Researcher: The target is the bacterial mRNA interferase RelE/StbE: MAERKRLDFSISFRRAYQQLPAEIQAKVDKQLRLFKNNPGHPSLKIHPIRGTDGIWEAYVDIHYRFTFEIHKDWYLFRMVGTHDILKKEARR

The starting design is a 63-residue minibinder: QFELDPEGKEQLAKSIEAAIDGPMKGEHLRLVVEFYEQNYSVNLKKSPRLGKLIEQLKAKAAQ

Modelled complex:
Amino acid sequence: MAERKRLDFSISFRRAYQQLPAEIQAKVDKQLRLFKNNPGHPSLKIHPIRGTDGIWEAYVDIHYRFTFEIHKDWYLFRMVGTHDILKKEARR
Amino acid sequence: QFELDPEGKEQLAKSIEAAIDGPMKGEHLRLVVEFYEQNYSVNLKKSPRLGKLIEQLKAKAAQ
Repeated sequence: MAERKRLDFSISFRRAYQQLPAEIQAKVDKQLRLFKNNPGHPSLKIHPIRGTDGIWEAYVDIHYRFTFEIHKDWYLFRMVGTHDILKKEARR
Repeated sequence: QFELDPEGKEQLAKSIEAAIDGPMKGEHLRLVVEFYEQNYSVNLKKSPRLGKLIEQLKAKAAQ
């Protein structure tokens, strides 16, 4: 009954994640765990990306973010990287 | 449920405003309303500003 949506990860997300420094990978892992347990956690700072139709962004730290889509029964994590790179990707 | 501090409430307000002003509509926007209600209910109930914003978003989703 307590609804918790499934998390899926794009090929682009998986590839970008593997190229991140290990320290950043650890931060991403922590933030994804927080997201899975409670997307309302304040450190995530979740917000829609302006100029897009339903692409969302969450904080990893001051420089790194990840993006995702909200679906009925699942989230699609699209990309992870620096803020500027993600803004350009999301506008495509 | 987390009760947000003033900076967090401001960020949430701006997030909802962006959804109101953005291109999302229909079922997509209904999913967004559900997302906010499921994850921020304490703040939406206790803050008149956030409560007004979520009602605006719900009205848009009903169009």

Where do they meet?

Modeller: Two binder helices and nearby loops cover the target's stretch from Asn38 to Gly54, mostly loop, along with its strand residues Trp56, Ile70 and Tyr75 and its loop at His71 and Lys72. Every structure and binding outcome here is a computational prediction, not a measurement. Swaps are always in the binder, and the residues they touch are the target's. Each mutant is compared with the reference, the best design so far.

Researcher: What about alanine 18 to tyrosine with leucine 31 to arginine? Ala18, in the first helix, grazes Pro48, and Leu31, in the second, rests on His71 and Lys72.

Modeller: The modelled interaction gets much weaker. Tyr18 still only grazes Pro48, Arg31 loses Lys72, and binder Phe2 loses Asn38. A positive charge beside Lys72 may be unwelcome, but either swap could be responsible.

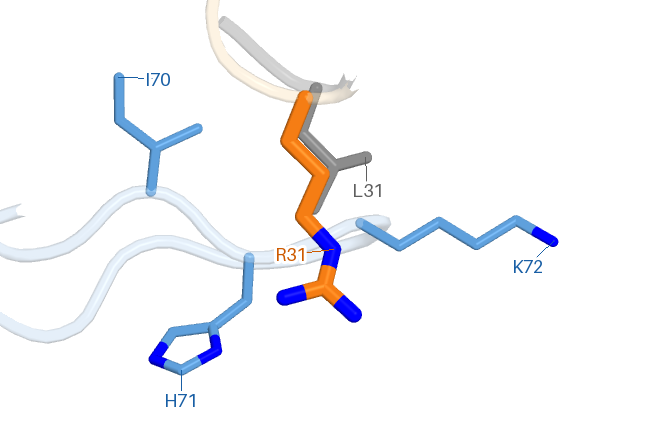
Leucine 31 to arginine near Ile70, His71 and Lys72, with the old side chain gray, the new one orange and target residues blue. Only one of the repeated predictions is pictured each time, with dashes for its possible hydrogen bonds; the description keeps to bonds found in a majority of the models.

Researcher: And serine 15 to isoleucine, where the first helix lies against His47?

Modeller: It comes out far behind in the prediction, with no reliable placement of the binder. A bulky, branched side chain probably does not fit there.

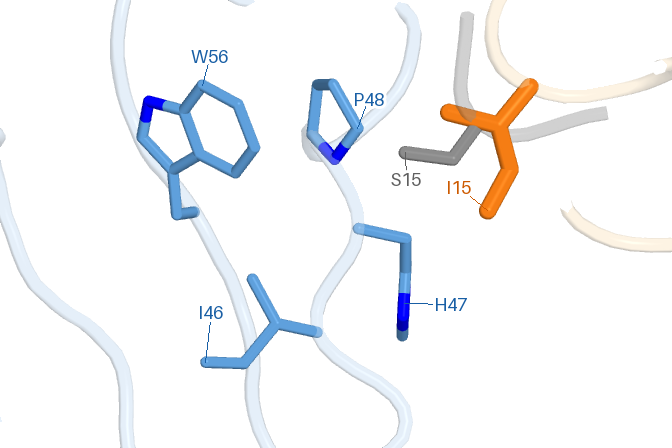
Serine 15 to isoleucine near target Ile46, His47, Pro48 and Trp56.

Researcher: Tyr36, in the second helix, leans on Trp56. What does tyrosine 36 to alanine do?

Modeller: That mutant is much less likely to bind, by the model. Ala36 keeps no lasting contact, suggesting that the large ring against Trp56 matters.

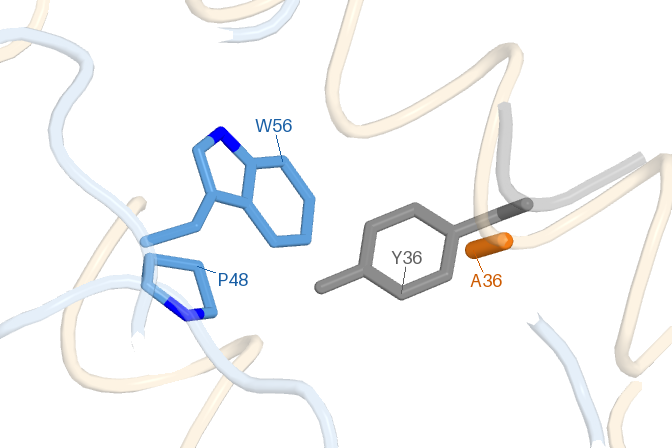
Tyrosine 36 to alanine near target Pro48 and Trp56.

Researcher: Take methionine 24 to isoleucine with histidine 28 to tyrosine. Met24, in a loop, covers Asp53 and Gly54, which His28 only brushes from the second helix.

Modeller: The pair falls far behind in the prediction. Tyr28 hydrogen bonds to Trp56 and the backbones of Gly54 and Ile70, while Ile24 keeps only Gly54. Losing the flexible methionine might outweigh the new bonds, though the contacts do not settle it.

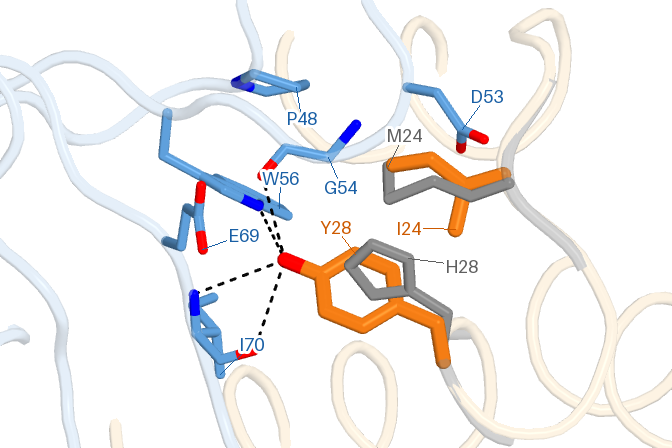
Methionine 24 to isoleucine and histidine 28 to tyrosine near target Asp53, Gly54, Trp56 and Ile70.

Researcher: What of leucine 31 to glutamate with phenylalanine 35 to leucine? Leu31 touches His71 and Lys72, and Phe35, a turn along, nestles among Pro39, Ile46, Ile70 and Tyr75.

Modeller: The modelled interaction is much weaker, and no trustworthy arrangement emerges. Leucine may underfill that hydrophobic pocket, but the new charge could also contribute.

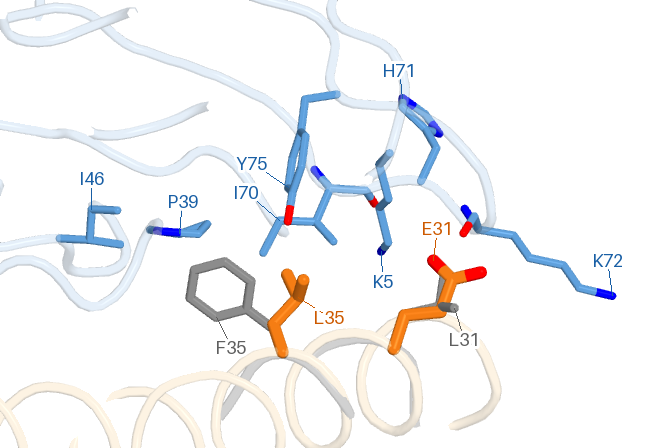
Leucine 31 to glutamate and phenylalanine 35 to leucine, laid onto the earlier design's pose, near target Pro39, Ile46, Ile70, His71 and Tyr75.

Researcher: How does glutamine 11 to histidine fare? Gln11, in the first helix, touches Lys45 and hydrogen bonds to its backbone.

Modeller: It comes out ahead in the prediction and becomes the reference. His11 keeps those contacts, bonds to the Ile46 backbone and meets His47, while binder Ala18 settles onto Pro48. A rigid polar ring plausibly suits this loop's available backbone.

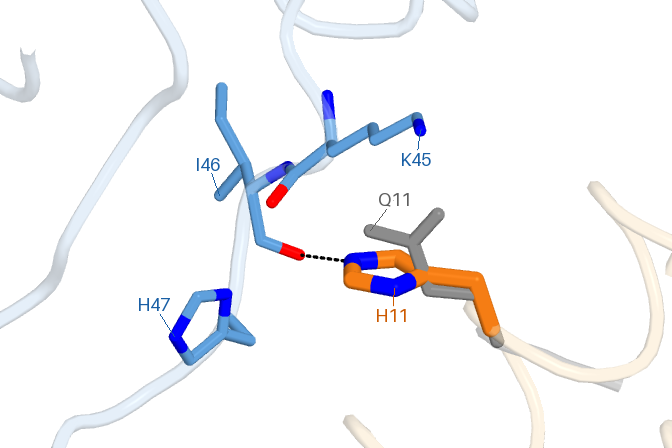
Glutamine 11 to histidine near target Lys45, Ile46 and His47.

Researcher: What about leucine 31 to alanine, beside His71 and Lys72?

Modeller: The modelled interaction gets weaker. Ala31 touches only His71, and is probably too short to reach further.

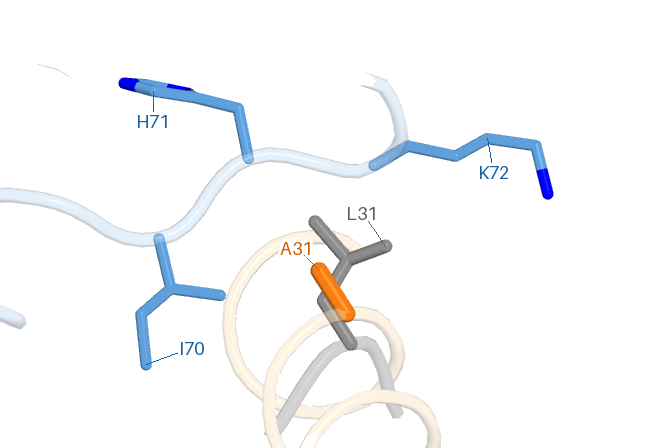
Leucine 31 to alanine near target Ile70, His71 and Lys72.

Researcher: And lysine 14 to alanine with histidine 28 to serine? Lys14 skims Arg50 from the first helix, and His28 now rests on Asp53 and hydrogen bonds to it.

Modeller: By the model, binding is less likely. Ala14 still skims Arg50, but Ser28 has no stable contact. The lost hold on Asp53 is the likelier cause, though it is not isolated.

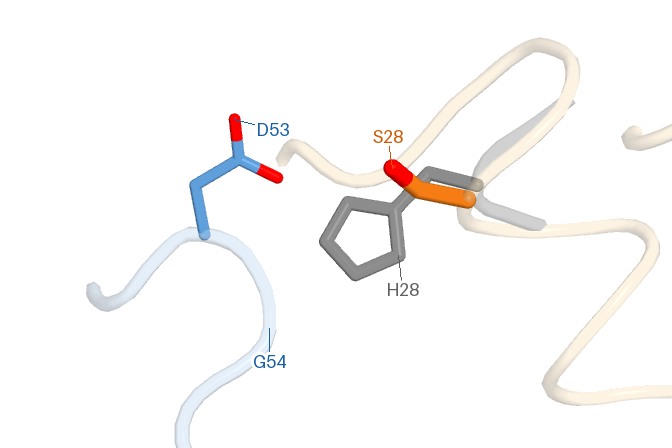
Histidine 28 to serine near target Asp53 and Gly54.

Researcher: Consider phenylalanine 2 to methionine with aspartate 21 to lysine. Phe2, in the opening loop, covers Asn38, His41 and Pro42, and Asp21, in the first helix, just reaches Arg50.

Modeller: This mutant lands behind in the prediction. Neither new residue holds a contact. The missing ring or a positive charge near Arg50 could be the cost.

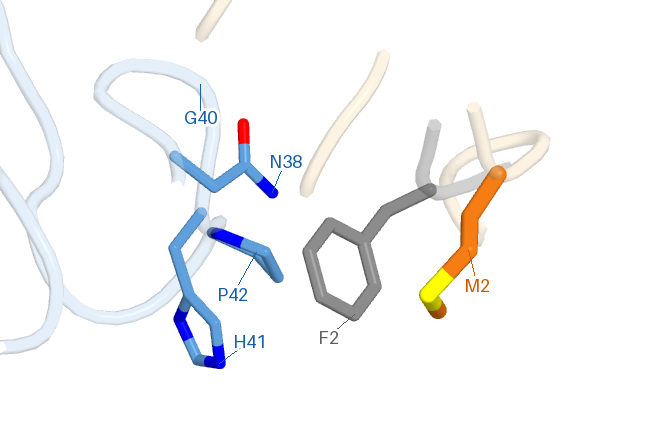
Phenylalanine 2 to methionine near target Asn38, His41 and Pro42.

Researcher: What of alanine 18 to leucine with tyrosine 40 to phenylalanine? Ala18 touches Pro48 and Arg50, and Tyr40, in the second helix, lies on Gly40.

Modeller: The modelled interaction gets stronger, and both swaps join the reference. Leu18 keeps the same partners, Phe40 adds Ile46, and binder Phe35 gains Trp56. More nonpolar surface probably improves the fit, but neither swap can take the credit alone.

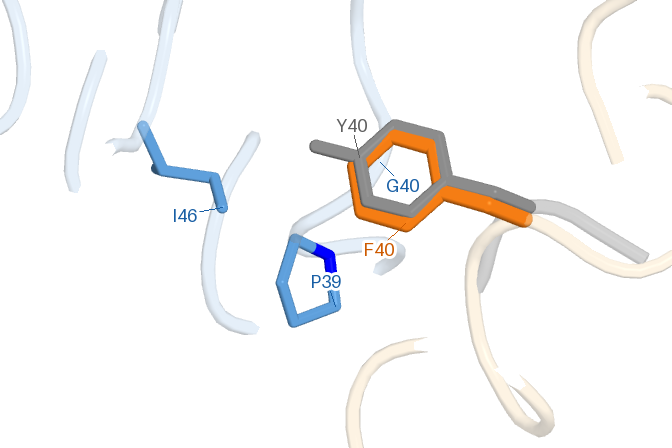
Tyrosine 40 to phenylalanine near target Pro39, Gly40 and Ile46.

Researcher: And phenylalanine 2 to methionine by itself, at Asn38, His41 and Pro42?

Modeller: The prediction is about level, so the reference stays. Met2 keeps only Pro42. The ring seems dispensable, which casts suspicion on Lys21 in the earlier pair, although the reference differs.

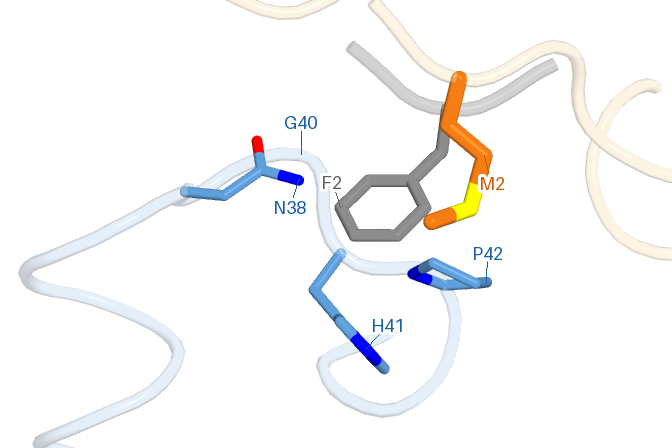
Phenylalanine 2 to methionine beside target Asn38, Gly40, His41 and Pro42.

Researcher: Phe35 now contacts Pro39, Ile46, Trp56, Ile70 and Tyr75. What happens with phenylalanine 35 to aspartate?

Modeller: Binding becomes far less likely, by the model. Asp35 forms a salt bridge with Lys5 and a hydrogen bond to Tyr75, and binder His28 and Gln38 gain hydrogen bonds too. Yet position 35 loses Pro39, Ile46 and Trp56. Polar links apparently cannot replace a ring filling a hydrophobic pocket.

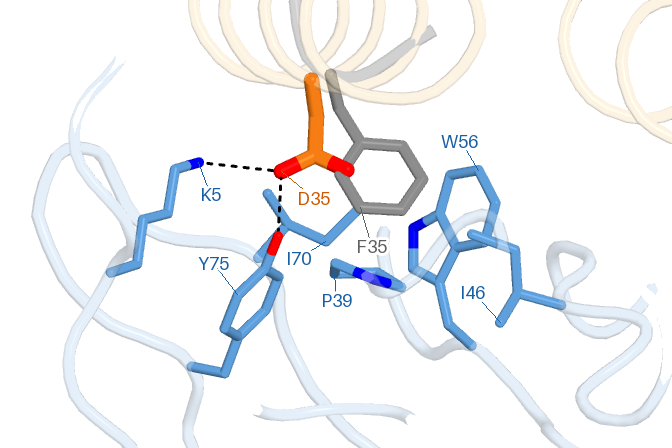
Phenylalanine 35 to aspartate near target Lys5, Pro39, Ile46, Trp56, Ile70 and Tyr75.

Researcher: How about valine 32 to alanine, where the second helix meets Trp56?

Modeller: It moves ahead in the prediction and is the new reference. Ala32 still touches Trp56. Binder Leu18 gains His47, binder Met24 gains Trp56, and the backbone of binder Lys25 bonds to Asp53, while binder Pro23 and Phe40 lose Asp53 and Ile46 respectively. The smaller side chain may let its neighbours settle more snugly.

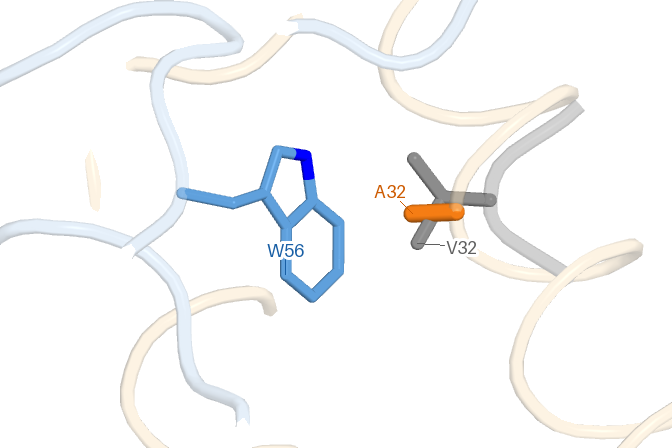
Valine 32 to alanine beside target Trp56.

Researcher: And phenylalanine 2 to tryptophan with methionine 24 to arginine? Phe2 covers Asn38, His41 and Pro42, and Met24 now lies on Pro48, Gly54 and Trp56.

Modeller: The modelled interaction weakens. Trp2 loses Asn38. Arg24 bonds to the backbones of Thr52 and Ile55 but leaves Trp56, and binder Lys25 loses its bond to Asp53. This patch may prefer a nonpolar chain at 24, though the swaps are not separated.

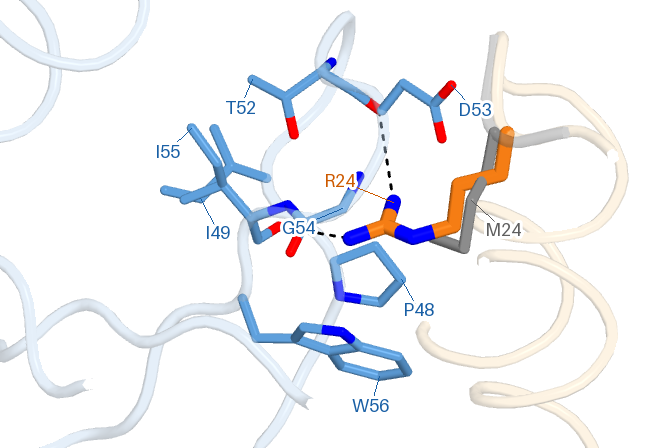
Methionine 24 to arginine near target Pro48, Thr52, Asp53, Ile55 and Trp56.

Researcher: What does histidine 28 to tyrosine do alone? His28 touches Asp53 and Gly54, bonding to both the side chain and backbone of Asp53.

Modeller: The mutant is about as likely to bind, by the model, and is not kept. Tyr28 lies against Asp53, Gly54 and His71, but the bonds to Asp53 go, including that from binder Lys25. Broader contact may offset them. This also points to Ile24 as the earlier pair's problem, albeit on a different reference.

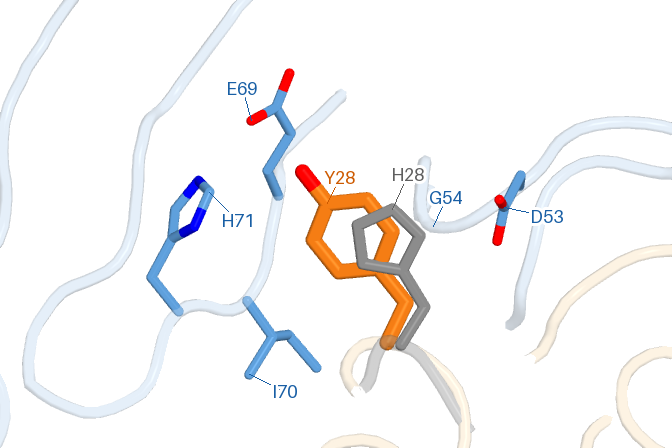
Histidine 28 to tyrosine near target Asp53, Gly54 and His71.

Researcher: And phenylalanine 2 to glutamate, replacing the ring on Asn38, His41 and Pro42?

Modeller: The modelled interaction hardly changes, and the reference stands. Glu2 has no persistent contact, so this patch probably contributes little.

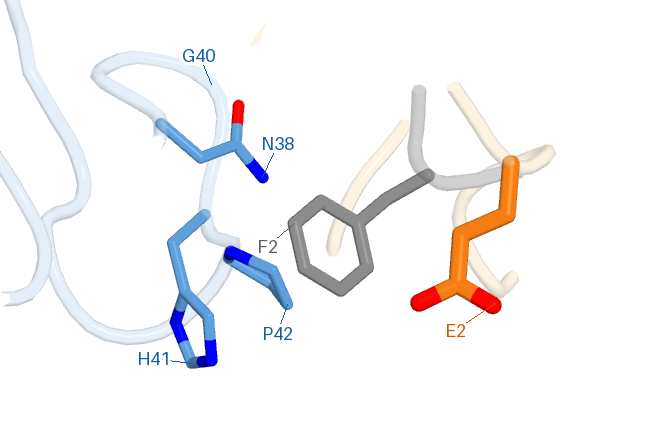
Phenylalanine 2 to glutamate near target Asn38, His41 and Pro42.

Researcher: What about histidine 11 to glutamine with leucine 31 to glutamate? His11 touches Lys45 and His47 and bonds to the Lys45 backbone, while Leu31 meets Ile70, His71 and Lys72.

Modeller: They come out roughly even in the prediction, leaving the reference in place. Gln11 loses His47 but adds a bond to the Ile46 backbone. Glu31 trades its packing for a salt bridge with Lys5, which binder Glu34 loses. The swaps may offset each other, or both may matter little here.

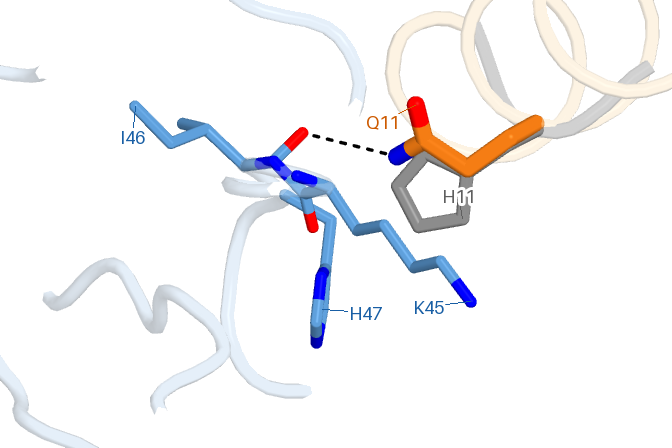
Histidine 11 to glutamine near target Lys45, Ile46 and His47.

Researcher: Which design is best overall?

Modeller: The one carrying glutamine 11 to histidine, alanine 18 to leucine, valine 32 to alanine and tyrosine 40 to phenylalanine. It is far ahead of the start in the prediction, with a confidently modelled interface: QFELDPEGKEHLAKSIELAIDGPMKGEHLRLAVEFYEQNFSVNLKKSPRLGKLIEQLKAKAAQ

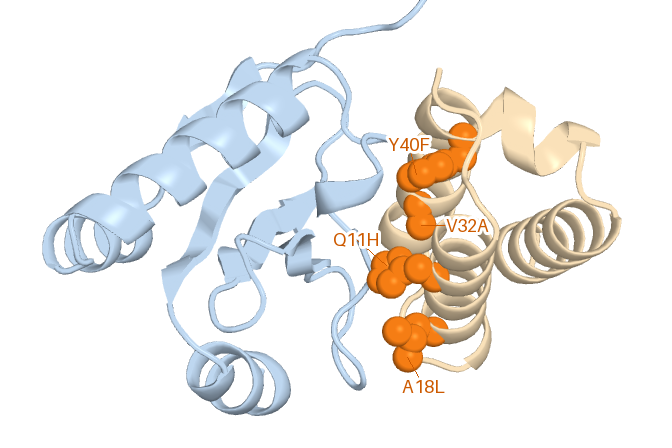
The final complex, with the target pale blue, the binder pale orange and side chains that differ from the start as orange spheres.

Researcher: What does this target want from a binder?

Modeller: The predictions favor an aromatic core, with binder Phe35 in the hydrophobic pocket and Tyr36 against target Trp56. They favor small side chains at 15 and 32, histidine at 11 along the target's Lys45 loop, and nonpolar Leu18 and Phe40 as a pair. Less certainly, position 24 suits methionine, and 28 a ring, either histidine or tyrosine. Leucine beats alanine at 31, though glutamate is tolerated there in one pairing, and position 2 is permissive.

They argue against bulk at 15, stripping the ring from 36, and trading nonpolar packing for charge at 35 or perhaps 24, even when new hydrogen bonds appear.